A glutamate sits among three phenylalanines on the strands of our target, an S-protein homolog from Citrus. Facing this charge in its aromatic surroundings is a helical minibinder of 65 residues.

Here is the target: MTTLCHFLLFVFITSCFRIGNTIEVNDDQVTQVHVMNALPKDSAPLEIRCNSADANLDAKQLKSGDDYSWSVEEETATYFCEAFWGNKFASWHAFEPPRDANRKTVFWLINENGFFLGYDNSTWVEKSTWETE

And here is our starting binder: SLSAEEMVALFEQVLDEHWGEIPAYIREELEEHIEMIRNGQYAELKKTRNHKRLLLAVSKMFGDQ

The two are predicted to dock like this:
């Protein structure tokens, strides 16, 4: 909880430098995006590549159950991802400003049926599905 | 199914209209595939996973998500 770090010097007075925090502290539409591999544990590894126009994230190989995440520090950036799983591939927008701005957290659940968007890690909407080569 | 000329035109249009919106690696791949098609390699290229994937990526970037 970022509000907790007010215990140092100025921090004692305003709670925490790491507050982050107002209107001027309520700045931060820093959304965290999670990509969670829910594929069967004994299947091919999942590889993902996520990028915006100006930022390239490294390719990641995810084991079943892994949760890969990053911070969207500029809310105007769209993040586009590709996924590879055995002979299957897919693409989707992992972050879209019109859809996802002002969300604290964006969750993607990836399973054999597709790519599911949620904001509370419990309610899911399918947004993309697998293509087979 | 698009002809070689139509595929080049599609990829060039995507680069022209969306250049600043496309990740750098996708721009590079689009240019590589355009070159391969112009060098007479489309019949082989269009069957590859990599070309099908690139076409899907372009479709998803500018379609519904």
């Amino acid at each position: 909880m970022t509000t907790l770090c007010h215990f140092l010097l100025f921090v004692f007075i305003t709670s925490c430098f790491r507050i982050g925090n107002t209107i001027e502290v309520n700045d931060d539409q820093v959304t965290q995006v999670h990509v969670m591999n829910a594929l069967p544990k004994d299947s091919a590894p999942l590889e993902i590549r996520c990028n915006s126009a100006d930022a390239n994230l490294d390719a990641k190989q995810l084991k079943s159950g892994d949760d890969y995440s990053w911070s969207v520090e500029e809310e105007t950036a769209t993040y586009f991802c590709e996924a590879f799983w055995g002979n299957k591939f897919a693409s989707w927008h992992a972050f879209e400003p019109p859809r996802d701005a002002n969300r604290k957290t964006v969750f993607w659940l990836i399973n054999e049926n597709g790519f599911f968007l949620g904001y509370d890690n419990s309610t899911w909407v399918e947004k993309s599905t697998w293509e087979t080569e | 199914s698009l002809s070689a000329e139509e595929m080049v035109a599609l990829f060039e249009q995507v680069l022209d209209e969306h250049w600043g919106e496309i990740p750098a690696y996708i721009r590079e791949e689009l240019e590589e595939h355009i070159e391969m098609i112009r060098n007479g390699q489309y019949a082989e290229l269009k069957k590859t996973r990599n070309h099908k994937r690139l076409l899907l990526a372009v479709s998803k970037m500018f379609g519904d998500q």

All the structures and binding effects we discuss come from computation, not measurement.

That glutamate is the target's E82, and the phenylalanines are F80, F84 and F89. The binder reaches E82 with Y25, on helix 2, and R53, on helix 4. Both chains have an R49, so watch which is which. Each trial mutates the best design so far, which we call the parent sequence.

## Trial 1: S3T and H33M

We begin with binder S3, in a loop, and H33, on helix 2, neither in steady contact with the target. The variant is predicted to bind far worse. It has no reliably modelled position on the target, and the contacts offer no explanation.

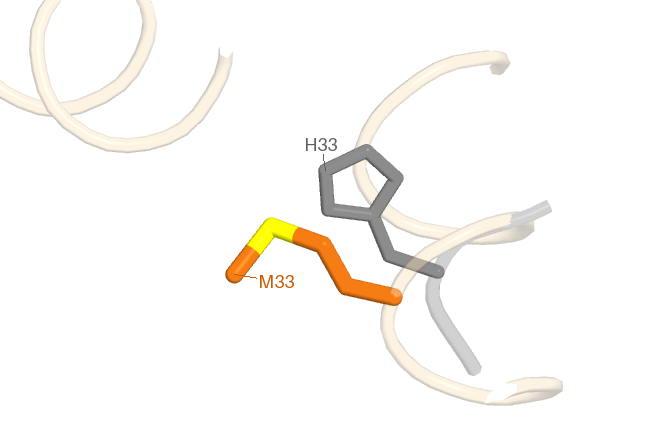
H33M laid onto the parent's pose, with the old side chain gray and the new one orange; target residues, blue in other close-ups, are too distant to appear. These views use one predicted model apiece and draw its polar contacts as dashes; the discussion ignores those that don't recur across predictions.

## Trial 2: G20D and K60I

G20, on helix 1, grazes target A53, while K60, on helix 4, rests against target S91. The predicted effect is positive, and both mutations enter the parent sequence.

D20 still only grazes A53, but I60 lies against target F80, S91, W92 and H93. Binder P23 and I26 also meet F80, while a few contacts elsewhere disappear. A branched hydrocarbon plausibly suits this aromatic patch better than lysine, though we cannot separate the two mutations.

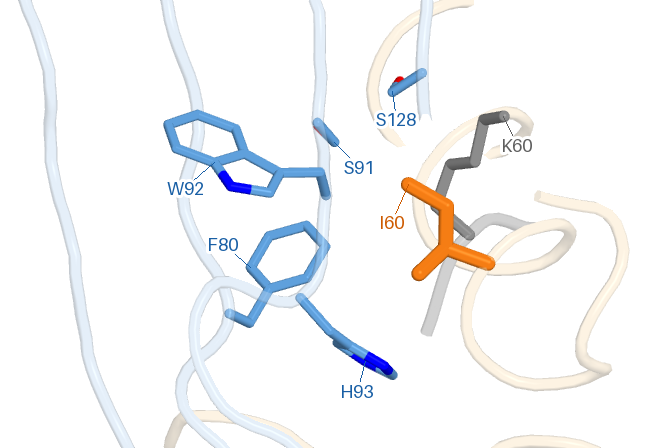
K60I with target F80, S91, W92 and H93.

## Trial 3: R49Q and L56V

On helix 4, binder R49 touches target F84 and forms a salt bridge with E133, while binder L56 covers target F89, A90 and S91. This pair is predicted to diminish binding sharply.

Q49 touches target F89 and E133 without a salt bridge, and the shorter V56 keeps only F89. Either loss could matter.

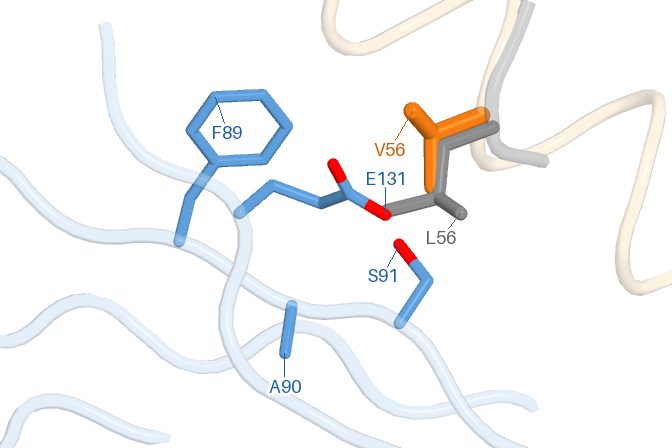
L56V beside target F89, A90, S91 and E131.

## Trial 4: Y25F and R27A

Over on helix 2, Y25 leans on target R49 and N51 and hydrogen-bonds to E82, whereas R27 just brushes target A53. The variant is a much poorer predicted binder, and no dependable complex emerges. Phenylalanine lacks the hydroxyl that reaches E82, a reasonable suspect, although R27A may contribute.

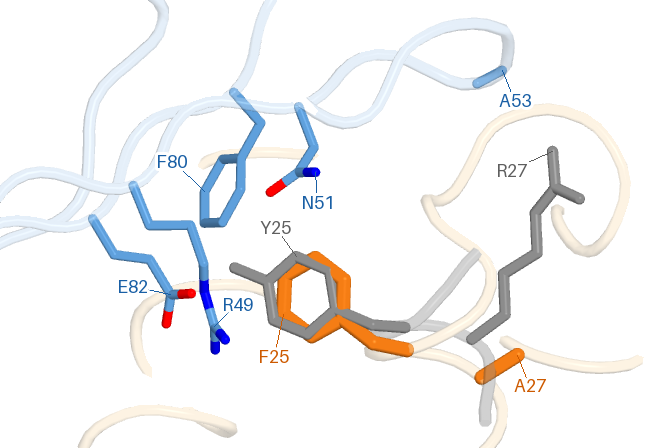
Y25F and R27A with target R49, N51, A53, F80 and E82.

## Trial 5: E21K and R49P

E21, on helix 1, scarcely reaches target T78, and binder R49 contacts target F84 and E133. The predicted effect is strongly negative, leaving the binder's placement uncertain. Proline may disturb helix 4, but the charge reversal at position 21 is another candidate.

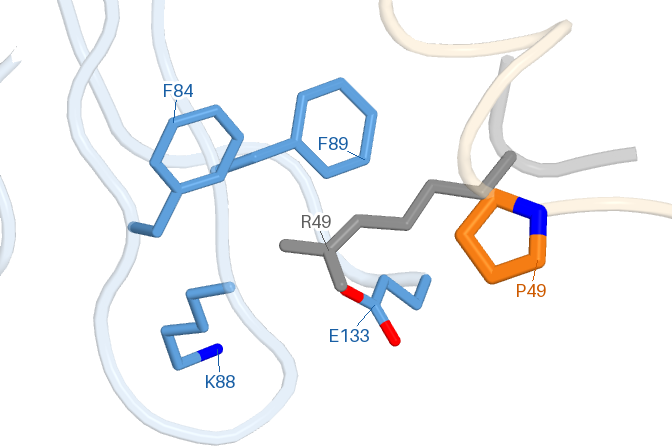
R49P near target F84, K88, F89 and E133.

## Trial 6: E21R and R53L

Now we pair E21, at the edge of target T78, with R53, which bridges to target E82 and lies against F84 and F89. The variant underperforms badly in silico.

R21 skims target A53 and F80. L53 touches target E82, F84, F89 and A90 and makes a backbone hydrogen bond to S91. Yet E82 loses both its salt bridge and its hydrogen bond from binder Y25, and the added packing may be poor compensation.

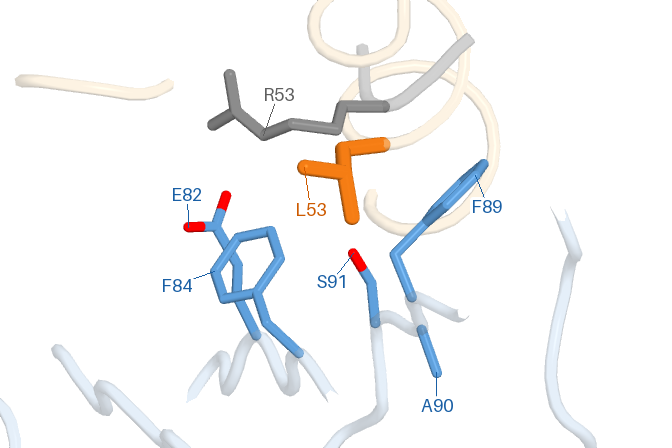
R53L among target E82, F84, F89, A90 and S91.

## Trial 7: M7T

M7 sits on helix 1, with no lasting target contact. The variant is predicted to bind better, so M7T joins the parent sequence.

T7 stays off the interface too. Elsewhere, binder Y25 settles against target E82, and binder R53 approaches the like-charged target R49. Any benefit seems indirect.

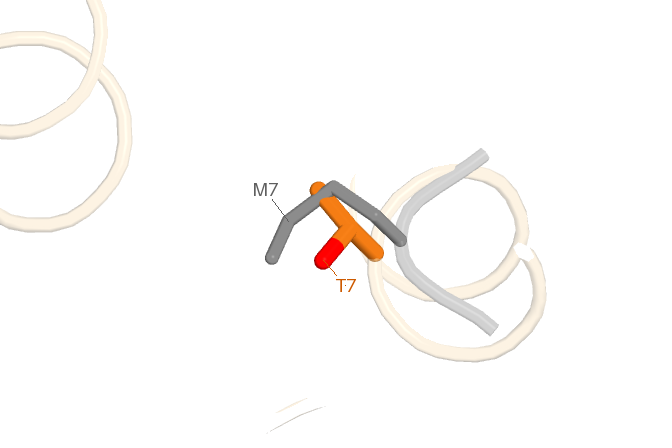
M7T, with no target residue close enough to draw.

## Trial 8: R49L

This time binder R49, with its contact to target F84 and salt bridge to E133, changes alone. The mutation is predicted to diminish binding greatly, and the binder can no longer be placed with confidence. In this parent sequence, the arginine's charge or reach may help hold the arrangement.

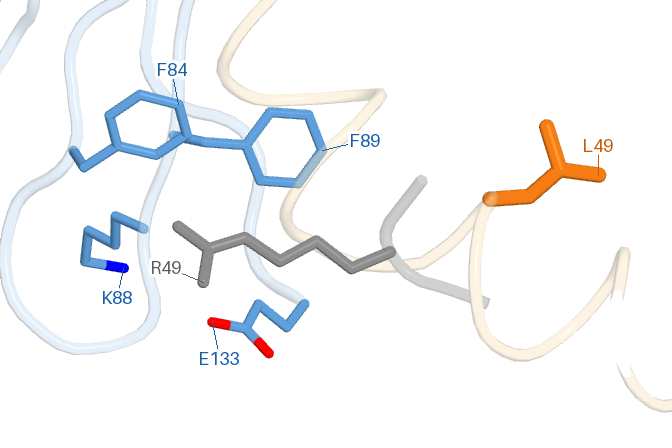
R49L laid onto the parent's pose, with target F84, K88, F89 and E133.

## Trial 9: M36I

M36, on helix 2, makes no sustained contact with the target. Here we get a poorer predicted binder. I36 makes none either, so the interface does not tell us why; perhaps a beta-branched side chain fits this helix less well.

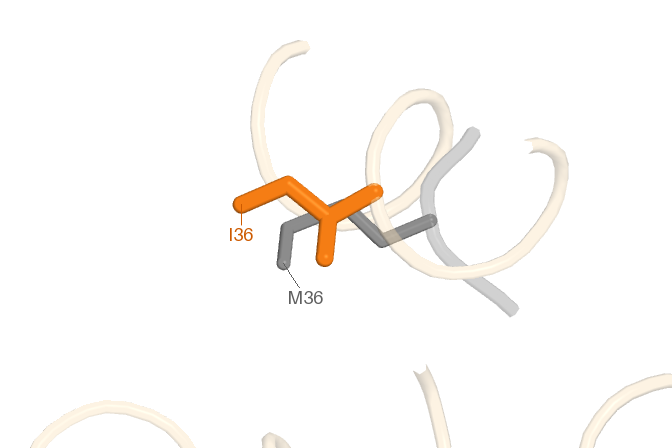
M36I, with no target residue nearby.

## Trial 10: E21W

In the current parent sequence, E21 only brushes target A53 and T78. With tryptophan there, the design is predicted to bind far worse.

W21 barely reaches A53, and such faint contacts do not explain the drop. All three variants replacing E21 fare badly, so its negative charge may matter, but only this one isolates the position.

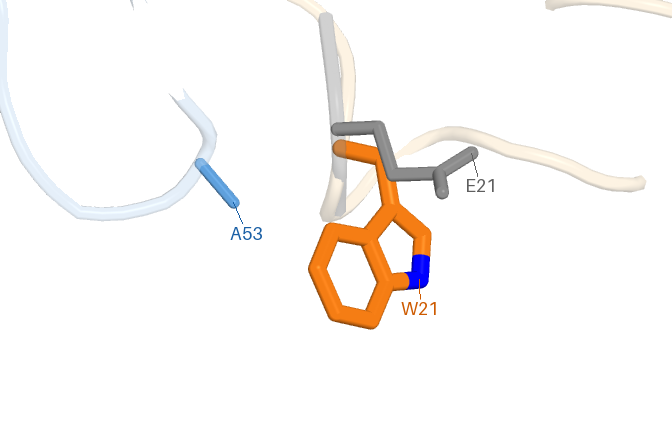
E21W near target A53, with the old binder laid onto the new pose.

## Trial 11: R53V and L56K

Back on helix 4, R53 pairs with target E82 beside F84 and F89, and L56 spans target F89 through S91. The combination underperforms by a wide margin in silico.

V53 touches E82 and both rings but cannot pair charges. K56 keeps F89 and gains a salt bridge to target E131, while losing A90 and S91. The new bridge apparently cannot make up for the losses.

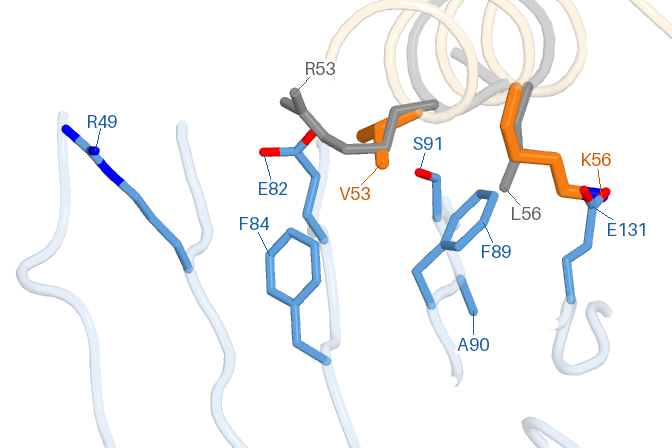
R53V and L56K with target E82, F84, F89, A90, S91 and E131.

## Trial 12: Y25W and Q65I

Y25 contacts target R49, N51 and E82, while the binder's terminal Q65 grazes target K127 and S128. The predicted effect is negative.

W25 still hydrogen-bonds to E82 but no longer packs against it, binder I26 leaves target F80, and I65 has no steady partner. The larger ring may fit less neatly, though its effect is not isolated.

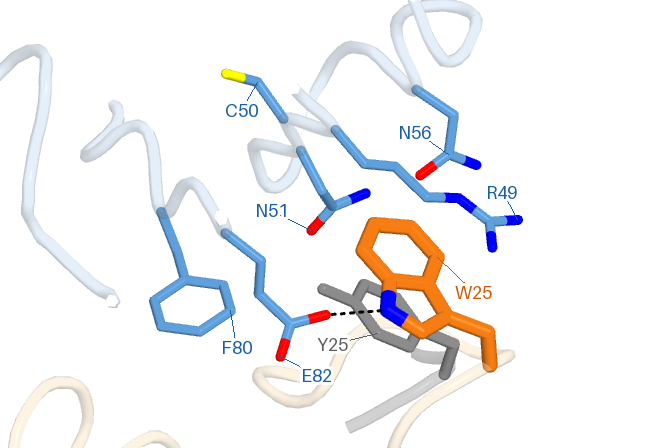
Y25W with target R49, N51, F80 and E82.

## Trial 13: R53L

Here we change only R53, the partner of target E82, F84 and F89. The result is a far poorer predicted binder, with no trustworthy bound arrangement. Together with the earlier leucine and valine variants, this suggests that hydrophobic packing cannot replace the charge opposite E82.

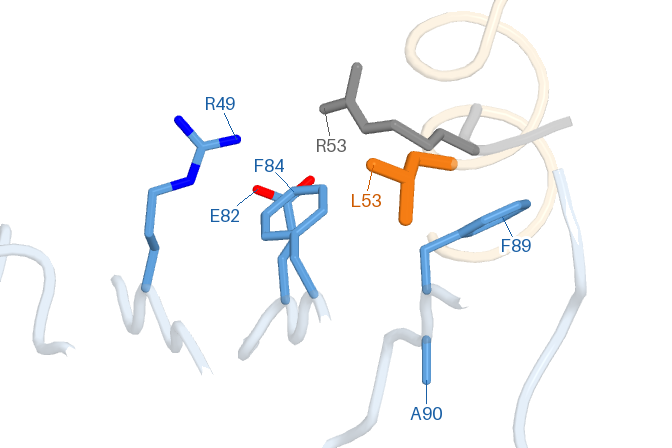
R53L with target R49, E82, F84, F89 and A90.

## Trial 14: M61L

M61, on helix 4, rests on target F80. Leucine is predicted to diminish binding severely. L61 loses F80 and only skims target H93, so methionine's longer, flexible chain is probably what reaches the ring.

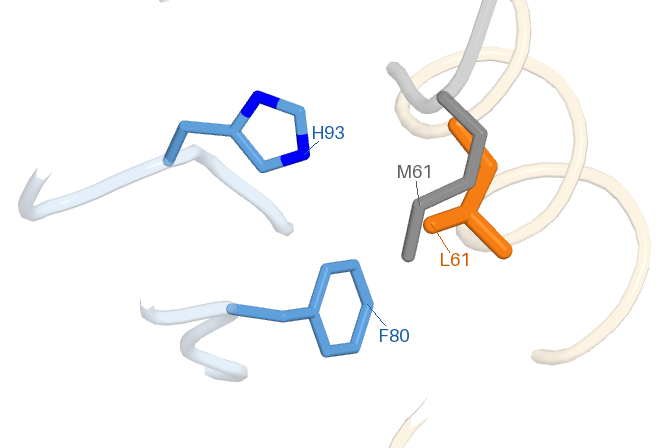
M61L beside target F80 and H93.

## Trial 15: H18R

H18, on helix 1, has no regular partner on the target. The variant outperforms the parent sequence in silico and takes its place. R18 finds no steady partner either, so the contacts leave this gain unexplained.

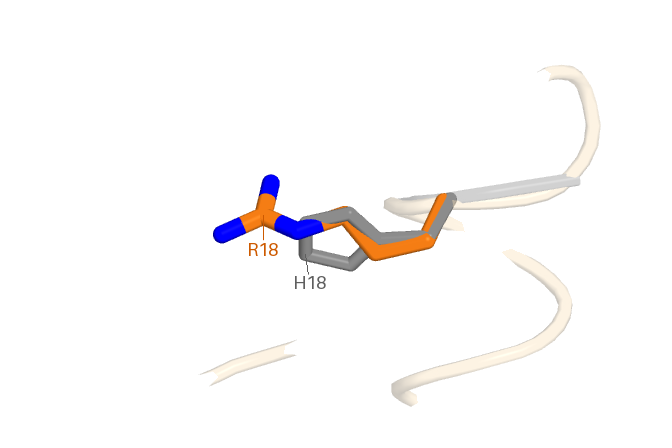
H18R, with no target residue within drawing distance.

## Trial 16: Q41E and R49L

Q41, on helix 3, lacks steady target contact, while binder R49 still touches target F84 and bridges to E133. Together, the mutations are predicted to boost binding, and we keep both.

E41 remains off the interface, and L49 lies against target F89 and E133 without a salt bridge. Recall that R49L alone is strongly negative in silico in trial 8. This variant also carries H18R and Q41E, so either or both may let leucine work here, though the contacts do not show how.

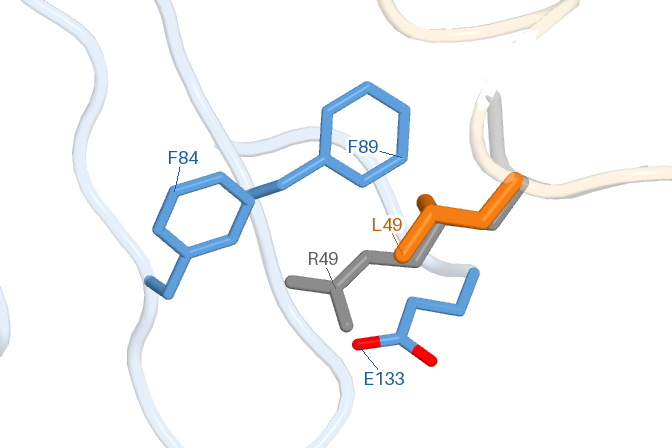
R49L with target F84, F89 and E133.

## The resulting design

Our best design carries M7T, H18R, G20D, Q41E, R49L and K60I. It is predicted to bind far better than the start, with a confidently modelled interface.

Its sequence is: SLSAEETVALFEQVLDERWDEIPAYIREELEEHIEMIRNGEYAELKKTLNHKRLLLAVSIMFGDQ

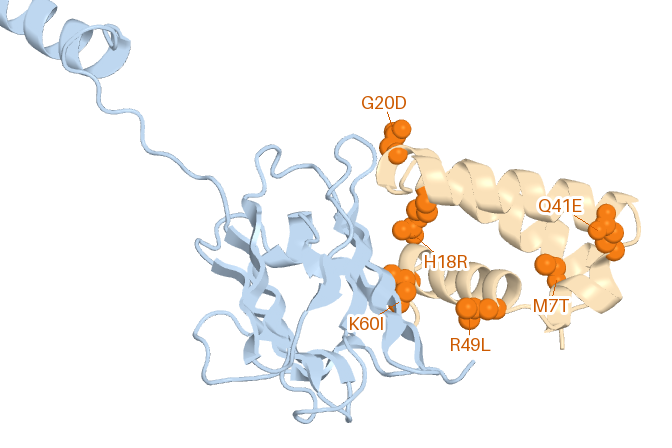
The whole final complex, with the target pale blue, the binder pale orange and side chains that differ from the start as orange spheres.

## What this target wants

The predictions favor two polar partners for target E82: a tyrosine hydrogen bond from binder position 25 and an arginine salt bridge from position 53. Around them, they favor hydrophobic side chains with enough reach. Binder L56 covers target F89 through S91, while binder P23, I26, A57, I60 and M61 gather on target F80, with I60 extending to W92 and H93.

Binder position 49 depends on context, with leucine favored only alongside R18 and E41. The predictions argue against replacing binder R53 with a hydrophobic residue or shortening M61, and, less directly, against removing Y25's hydroxyl or changing L56. They also favor keeping binder E21 and M36, a reminder that residues with little or no target contact can still shift predicted binding.